# Fitting a minibinder to a Cellvibrio exonuclease domain-containing protein

How can a binder cover greasy side chains without stranding the polar groups between them? This site on an exonuclease domain-containing protein from Cellvibrio mixes leucine, isoleucine and aromatic rings with histidines, aspartates and exposed backbone, which need hydrogen-bond partners once water is displaced. All structures and binding outcomes here are computed predictions, not measurements.

Target sequence: MIPVDYLKHIPPILDFEASSLSDCSYPISAGLIVNGQIHYWLIKPKPEWIDWSLASQAIHGMKRSYLMENGLDVQRVYEEIIQALAGFDVVYSDNPYWESRWLTQLGHFGLEVKDIQQLIPSHHKDSWKTIFELQFQKHLLVHHRADHDALALALTLQHTQNN

Starting 73-residue minibinder: GDRELYRLARRYLRGERLSEEEREELKRGGADFLLSQGANPSVKRELFEIDNEEVLRSFAEFFAAYYRYFIAR

Computed backbone of the complex, before any changes:
């Protein structure tokens, strides 16, 4: 559906789903758009990562036991994200506070997480969230799936920068 | 709206005893919010039929943080 090089100019976009929105939360899945490529990781919780929100689970749809069985080890996720981000020292997110915290739990990246709004043209400052919601409908994306959320953000940037 | 629901969630989390009407309002707000986020419809059963305190508290915690970092920021 999306042309191969449509998003190649978009800087790296990162999104996580997490165990909760508490101080003890940890990332459970990651979505990254970089160099026009879509990346997705399901993350196996470390044994000591015991935090769990039933409200968050209701939203993202995954049980902790599913993550334990199907997730990729944190070290492997870290290595793959490092490789995907080779050559970049900044990633963008719709909430840098949380993405920075969750990113740090995977390892040291030497990256700064910046707010995606810094890339939104001024004439779209009041409309970009509406444009974001339209991407889910237009491209049949699923809310609260980390790769789909990251892709919707990337598509929003592409739209707002060319219109 | 969201501000009123946030205030109610915060009162609940501080340990304030909510009236029956206030507790029902928190449950209704919780179900509506979670469903708007794509949550499984079973959240309504958990909040209203089972009256699951763990789910209600989990919602209040989530929404209080969500409001601060995604709505009010």
């Amino acid at each position: 559906m999306i042309p191969v090089d449509y998003l190649k100019h978009i800087p790296p976009i990162l999104d996580f789903e997490a165990s909760s929105l508490s101080d003890c939360s940890y990332p459970i899945s990651a979505g990254l758009i970089v160099n026009g490529q879509i990346h997705y990781w399901l993350i196996k919780p470390k044994p000591e990562w015991i935090d769990w929100s039933l409200a968050s689970q209701a939203i993202h749809g995954m049980k902790r036991s599913y993550l334990m069985e199907n997730g990729l080890d944190v070290q492997r996720v870290y290595e793959e994200i490092i490789q995907a981000l080779a050559g970049f020292d900044v990633v963008y997110s719709d909430n840098p506070y949380w993405e920075s915290r969750w990113l740090t739990q995977l390892g040291h990246f030497g990256l700064e997480v910046k707010d995606i709004q810094q890339l939104i043209p001024s004439h779209h400052k009041d409309s970009w969230k509406t444009i974001f919601e339209l991407q889910f409908q237009k491209h049949l994306l699923v809310h609260h799936r980390a790769d789909h959320d990251a892709l919707a953000l990337a598509l929003t940037l592409q739209h707002t920068q060319n219109n | 709206g969201d501000r009123e629901l946030y205030r109610l969630a915060r009162r609940y989390l501080r340990g304030e005893r909510l009236s029956e009407e206030e507790r029902e309002e928190l449950k209704r707000g919780g179900a509506d919010f979670l469903l708007s986020q794509g949550a499984n419809p079973s959240v309504k059963r958990e909040l209203f039929e089972i009256d699951n305190e763990e789910v209600l508290r989990s919602f209040a915690e989530f929404f209080a943080a969500y409001y601060r970092y995604f709505i009010a920021r």

Each step edits the best design so far, and only improvements are carried forward. Residues belong to the binder unless identified as the target's.

## Step 1: F70Y

Q: Phe70, in helix 4, rests against target Leu21, Asn95 and Trp98. How would you characterise the impact of F70Y on the bound state?

A: The bound state is predicted to be stabilised, and the edit is kept. Tyr70 retains target Asn95 and Trp98 but leaves Leu21. Its hydroxyl may suit this partly polar patch, although no new hydrogen bond appears.

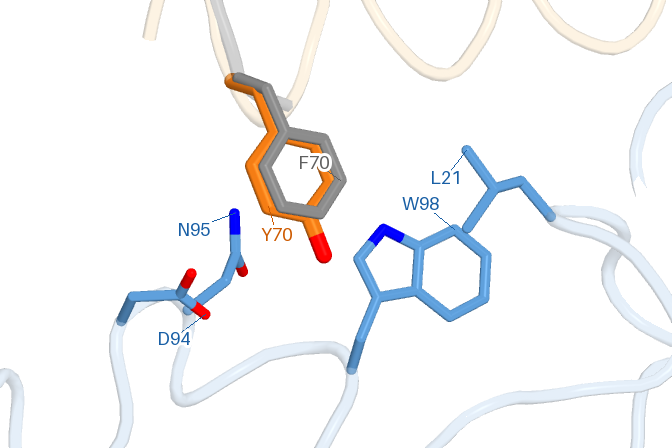
F70Y near target Leu21, Asp94, Asn95 and Trp98, with the old side chain gray, the new orange and the target blue. Dashes in these pictures mark polar contacts in a single prediction; the text follows the consensus of the predictions, so the two can differ.

## Step 2: V55A/F59Y

Q: In helix 4, Val55 grazes target Leu54 and Phe59 grazes target Ala55. Is binding lost with V55A/F59Y?

A: No, predicted binding improves, and both edits stay. Ala55 remains marginal, while Tyr59 settles against target Ala55. Ala39 gains target Ile59, and Gln37 loses a hydrogen bond to target His144. Closer packing may explain the gain, but neither edit is isolated.

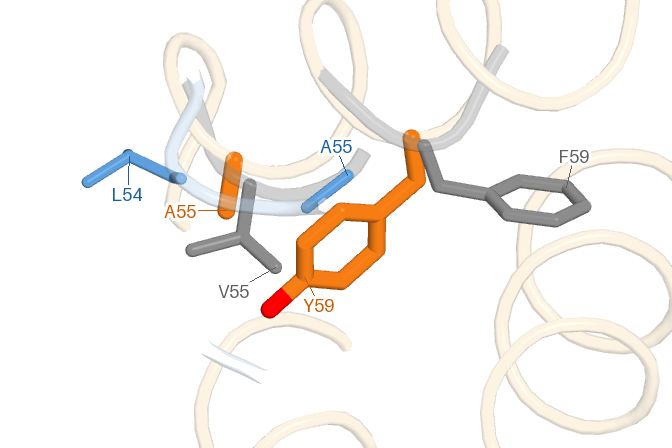
V55A/F59Y beside target Leu54 and Ala55.

## Step 3: N52D/F62Y

Q: Loop residue Asn52 has no lasting target contact, while Phe62 in helix 4 nestles among target Leu21, Ala55 and Ile59. Does N52D/F62Y hurt or help binding?

A: It hurts predicted binding greatly. Asp52 stays unengaged, Tyr62 adds target Ser56, and Ser58 stops packing against target Leu54. Either the added charge or the hydroxyl could be responsible.

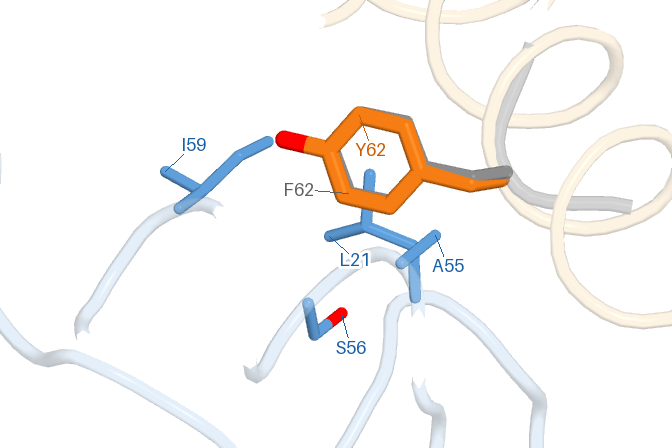
F62Y among target Leu21, Ala55, Ser56 and Ile59.

## Step 4: F62Y

Q: Phe62 contacts target Leu21, Ala55 and Ile59. Is binding diminished with F62Y alone?

A: Yes, predicted binding is diminished. Tyr62 again adds target Ser56, while Ser58 loses its packing against target Leu54. In this design, the hydroxyl may shed water without gaining a partner.

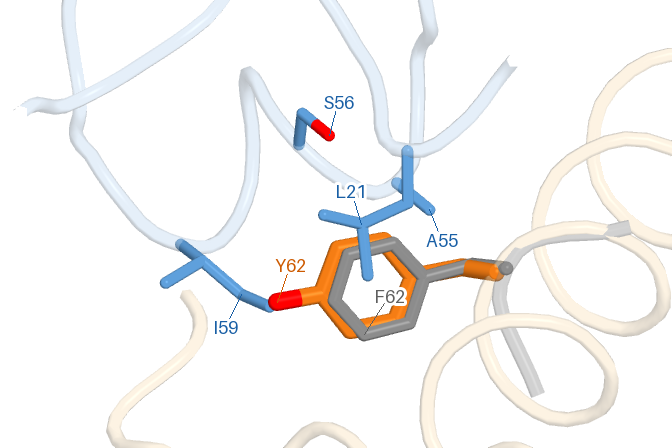
F62Y with target Leu21, Ala55, Ser56 and Ile59.

## Step 5: Q37M/E54L/Y59M

Q: Gln37 in helix 2 touches target Ile59 and makes a backbone hydrogen bond to target His144. In helix 4, Glu54 meets target Leu54 and Tyr59 meets target Ala55. How does Q37M/E54L/Y59M alter recognition?

A: Modelled recognition worsens sharply. Met37 and the binder's Leu54 preserve their contacts, but Met59 only brushes target Ala55, and neighbouring packing rearranges. Losing the ring at 59 is one plausible cause.

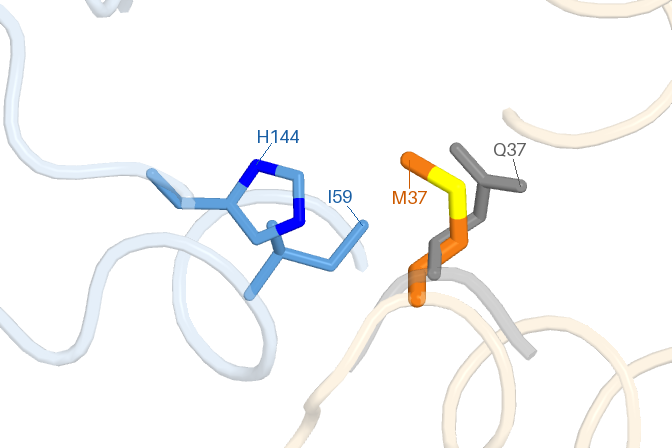
Q37M beside target Ile59 and His144.

## Step 6: A55V/S58D/Y70F

Q: In helix 4, Ala55 skims target Leu54, and Tyr70 contacts target Asn95 and Trp98. Ser58 hydrogen-bonds to target Ser53 and the backbone of target Leu54 and Ala55. Might A55V/S58D/Y70F make a weaker binder?

A: Yes, a much weaker one is predicted. Val55 remains marginal, Phe70 regains target Leu21, and Asp58 keeps the hydrogen bonds, while Glu54 loses target Leu54. Burying a charge at 58 may be costly, though reversing two earlier edits confounds the result.

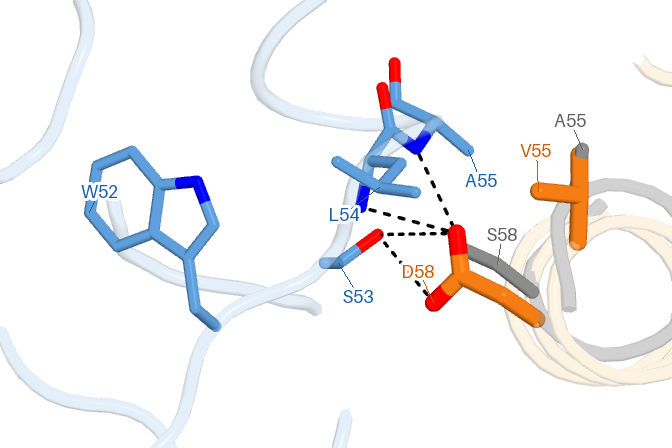
A55V/S58D near target Trp52, Ser53, Leu54 and Ala55.

## Step 7: L34I/G38D

Q: Leu34 in helix 2 lies against target Ala55 and Ile59, and loop residue Gly38 grazes target Ala58 and Ile59. What does L34I/G38D do to the bound state?

A: The computed bound state is strongly destabilised. Ile34 keeps its partners and Asp38 hydrogen-bonds to target His143, but Ala39 and Ser58 lose packing against target Ala58 and Leu54, respectively. Isoleucine's lower helix preference or the cost of dehydrating aspartate may outweigh the new bond.

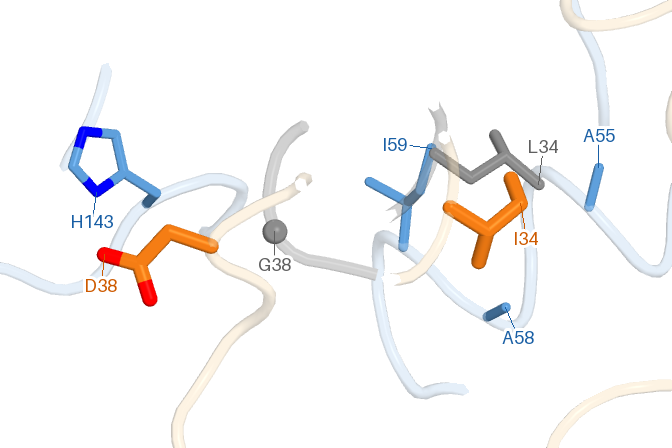
L34I/G38D with target Ala55, Ala58, Ile59 and His143.

## Step 8: Y6E/G38N

Q: Tyr6 in helix 1 has no persistent target contact, and Gly38 skims target Ala58 and Ile59. Is binding lost with Y6E/G38N?

A: Yes, predicted binding declines steeply. The binder cannot be placed reliably, so contacts offer no explanation. Replacing Tyr6 might disturb the binder's own fold.

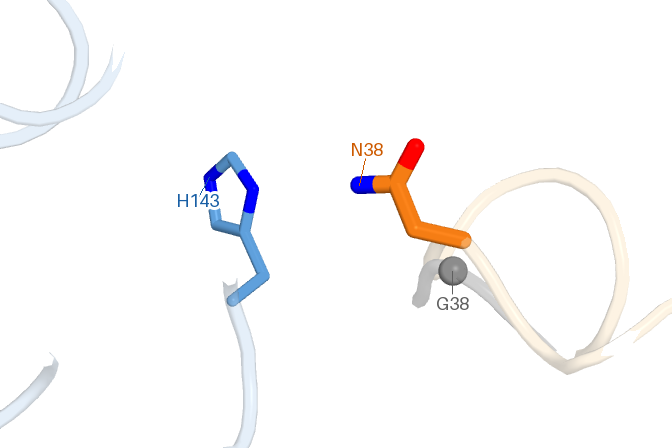
G38N beside target His143.

## Step 9: S58V/F62L/Y70N

Q: Along helix 4, Ser58 hydrogen-bonds to target residues 53–55, Phe62 meets target Leu21, Ala55 and Ile59, and Tyr70 meets target Asn95 and Trp98. Does S58V/F62L/Y70N hurt or help?

A: It hurts badly in the prediction, leaving no dependable binding arrangement. Valine lacks serine's hydroxyl and two aromatic rings disappear, so several supports probably fail together.

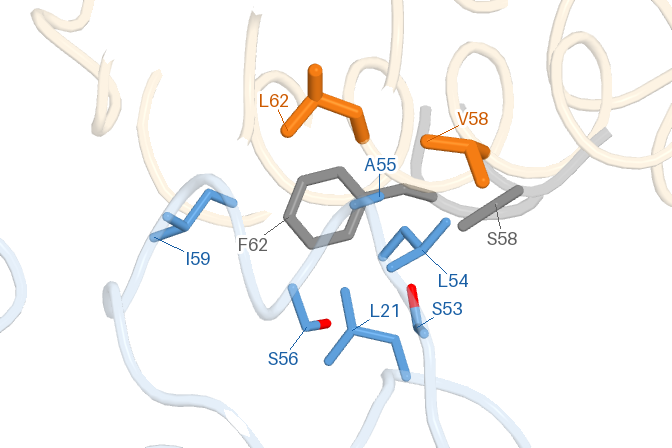
S58V/F62L near target Leu21, Ser53, Leu54, Ala55 and Ile59.

## Step 10: D2A/F62Y

Q: Asp2 in helix 1 has no regular target partner, while Phe62 touches target Leu21, Ala55 and Ile59. Is binding diminished in the D2A/F62Y variant?

A: Yes, predicted binding is greatly diminished. Ala2 remains unengaged and Tyr62 adds target Ser56. The contacts do not explain why the loss is larger than with F62Y alone.

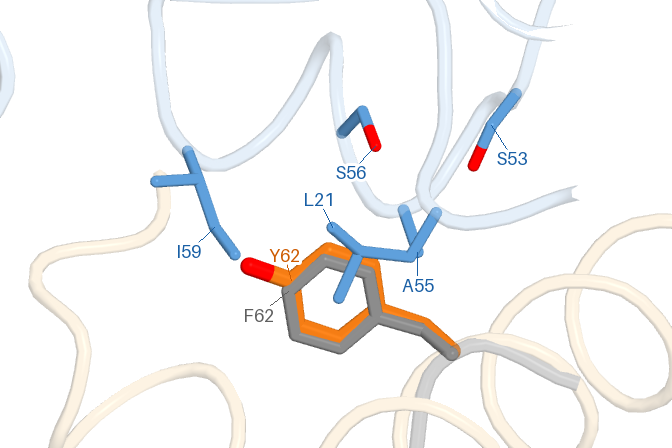
F62Y beside target Leu21, Ser53, Ala55, Ser56 and Ile59.

## Step 11: Y66V/R73E

Q: Tyr66 in helix 4 covers target Leu21. The terminal Arg73 hydrogen-bonds to target Asp94's backbone and forms a salt bridge with target Asp115. How does Y66V/R73E alter recognition?

A: Predicted recognition becomes far worse. Val66 scarcely reaches target Leu21, Glu73 disengages, and Gln37 and Ala39 lose target Ile59. Valine is probably too short, and the target's aspartates may repel glutamate.

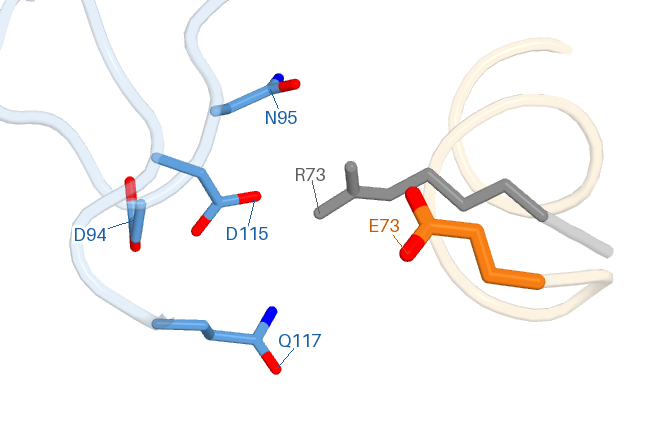
R73E near target Asp94, Asn95, Asp115 and Gln117.

## Step 12: F62M

Q: Phe62 bridges target Leu21, Ala55 and Ile59. Could you tell me whether F62M makes a weaker binder?

A: Yes, it is predicted to be far weaker. Met62 keeps target Leu21 and Ala55 but loses Ile59. Hydrophobicity alone seems insufficient: a broad, rigid ring probably spans this patch better than a flexible chain.

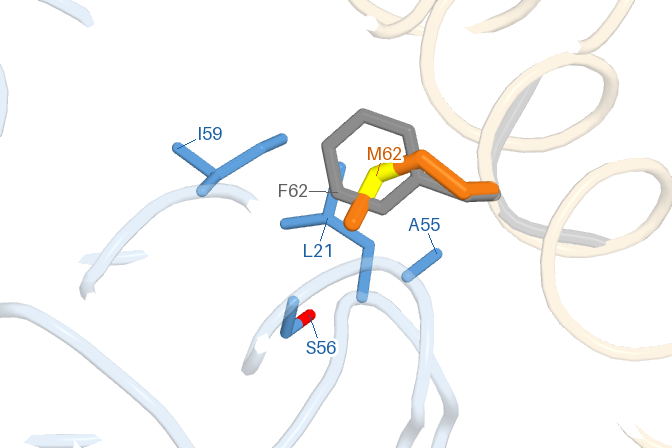
F62M among target Leu21, Ala55, Ser56 and Ile59.

## Step 13: L34P/A39T

Q: Leu34 contacts target Ala55 and Ile59, and loop residue Ala39 contacts target Ala58 and Ile59. How does L34P/A39T affect the bound state?

A: The modelled complex is heavily destabilised, and the binder shifts. Pro34 only grazes the target, Thr39 retains just target Ile59, and Asn40 loses its backbone hydrogen bond with target Ala58. Proline may distort helix 2, and new contacts elsewhere do not compensate.

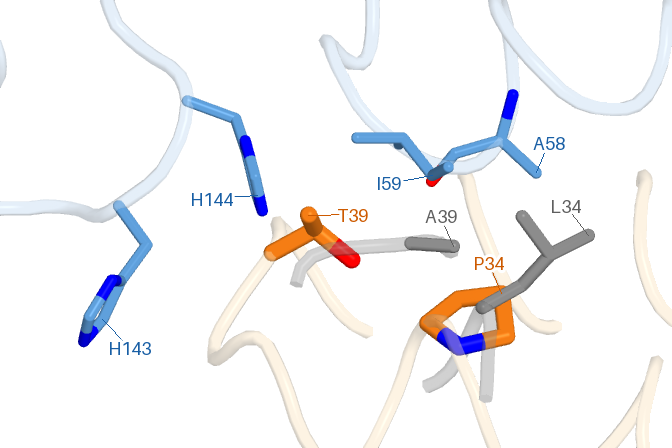
L34P/A39T near target Ala58, Ile59, His143 and His144, with the old binder laid onto the new pose.

## Step 14: A31V/F62Y

Q: Ala31 in helix 2 lacks a stable target contact, while Phe62 meets target Leu21, Ala55 and Ile59. Is binding lost with A31V/F62Y?

A: Yes, computed binding falls sharply. Val31 stays unengaged and Tyr62 adds target Ser56, but Gln37 and Ala39 lose target Ile59, and Asn40 loses its bond to target Ala58. The added bulk may displace that loop.

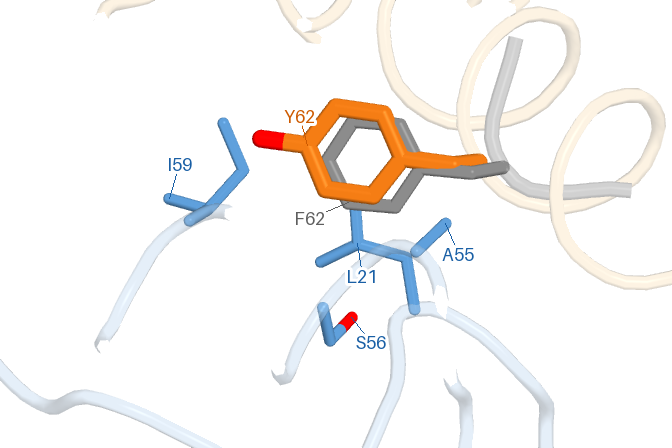
F62Y against target Leu21, Ala55, Ser56 and Ile59.

## Step 15: E24N/G30L/G38N

Q: Glu24 and Gly30 in helix 2 make no lasting target contact, and Gly38 brushes target Ala58 and Ile59. Does E24N/G30L/G38N hurt or help?

A: It helps predicted binding, and all three edits are kept. Asn38 rests against target His143, although Leu34 loses target Ala55 and Gln37 loses target Ile59. Asn24 and Leu30 remain unengaged, but replacing glycine with leucine may steady the helix. No edit earns sole credit, especially as G38N also appears in step 8.

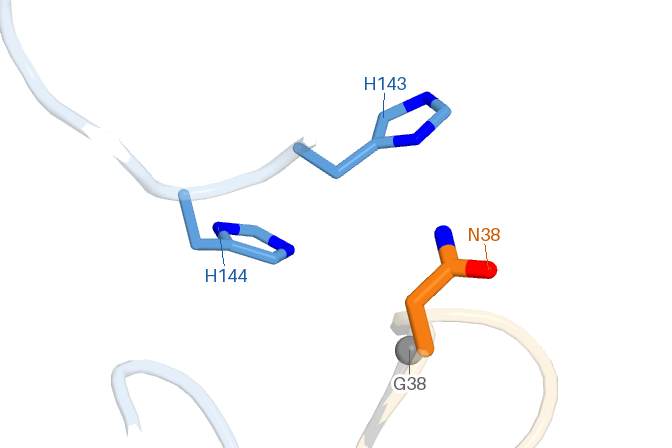
G38N beside target His143 and His144.

## Step 16: N38L/A39V/A65F

Q: In the loop, Asn38 touches target His143, and Ala39 touches target Ala58 and Ile59. Ala65 in helix 4 meets target Leu21. Is binding diminished with N38L/A39V/A65F?

A: Yes, severely, according to the prediction, and the binder's placement becomes uncertain. Larger side chains may not fit where the alanines approach the target, but no reliable contacts confirm this.

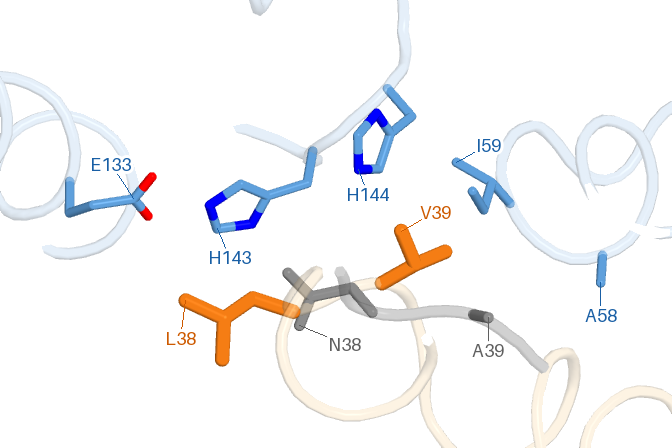
N38L/A39V laid onto the earlier design's pose, near target Ala58, Ile59, Glu133, His143 and His144.

## Step 17: Q37W/S58I

Q: Gln37 makes a backbone hydrogen bond to target His144, and Ser58 hydrogen-bonds to target residues 53–55. How does Q37W/S58I alter recognition?

A: Modelled recognition worsens greatly, with no trustworthy docking position. Like valine in step 9, isoleucine cannot supply serine's side-chain hydrogen bonds, though bulky Trp37 could also interfere.

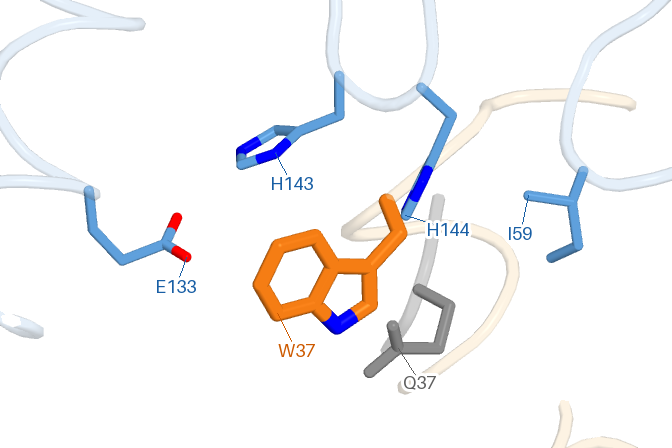
Q37W near target Ile59, Glu133, His143 and His144.

## Step 18: R14S/N52D/F62Y

Q: Arg14 in helix 1 and loop residue Asn52 lack persistent target contacts. Phe62 now touches target Leu21, Ala55, Ser56 and Ile59. Might R14S/N52D/F62Y make a weaker binder?

A: Not weaker, just about equivalent in the prediction, so the edits are not kept. Ser14 and Asp52 stay unengaged, and Tyr62 has the same partners. The contrast with step 3 suggests that the surrounding sequence matters.

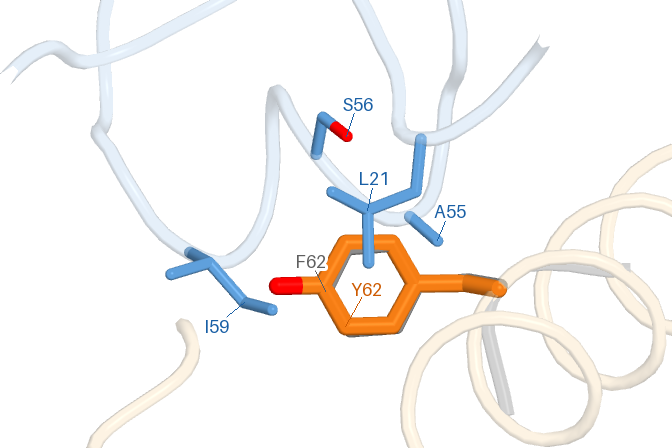
F62Y with target Leu21, Ala55, Ser56 and Ile59.

## Step 19: Y59F/F62Y

Q: Tyr59 now covers target Leu54 and Ala55, and Phe62 meets target Leu21, Ala55, Ser56 and Ile59. How would you characterise the impact of Y59F/F62Y on the bound state?

A: The predicted bound state is essentially unaltered, and the best design so far stands. Both rings keep their contacts. The hydroxyl at 59 appears dispensable and one at 62 tolerable here, though opposing effects could cancel.

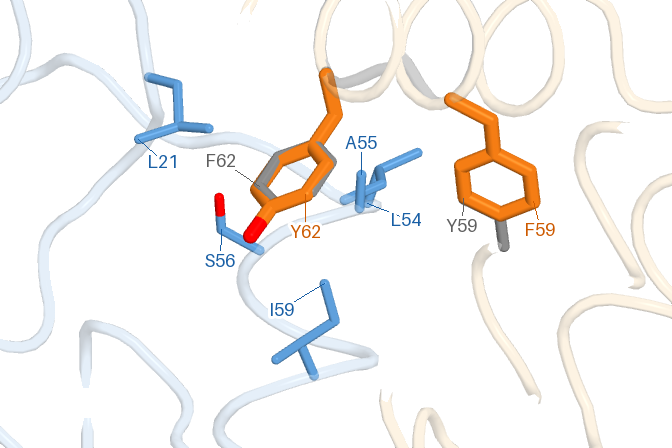
Y59F/F62Y near target Leu21, Leu54, Ala55, Ser56 and Ile59.

## The resulting design

The best design overall comes from step 15 and carries E24N/G30L/G38N/V55A/F59Y/F70Y. It is predicted to bind far better than the start, with a confidently modelled interface.

Final sequence: GDRELYRLARRYLRGERLSEEERNELKRGLADFLLSQNANPSVKRELFEIDNEEALRSYAEFFAAYYRYYIAR

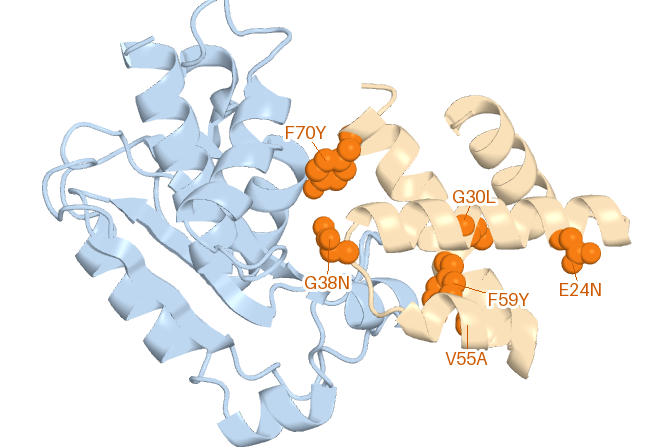
The final complex, with the target pale blue, the binder pale orange and side chains that differ from the start as orange spheres.

## What this target wants

The predictions favor an aromatic face on helix 4. Phe62 spans target Leu21, Ala55, Ser56 and Ile59; methionine fares poorly there, and tyrosine is at best neutral. A ring at 59 covers target Leu54 and Ala55, Ala65 and Tyr66 meet target Leu21, and the unedited Tyr69 meets target Tyr97 and Trp98. Tyrosine at 70, beside target Asn95 and Trp98, is the only gain traced to a single edit.

Around that face, they favor a small, neutral hydrogen-bonding residue at 58 and arginine at 73, near the target's aspartates. Leu34 and compact Ala39 lie against target Ile59, Asn38 meets target His143, and backbone bonds tie Gln37 and Asn40 to target His144 and Ala58.

Combined edits suggest, less certainly, avoiding acids at 38, 58 and 73, branched hydrophobes at 58, proline at 34, extra bulk at 39 and 65, and loss of the rings at 59 and 66.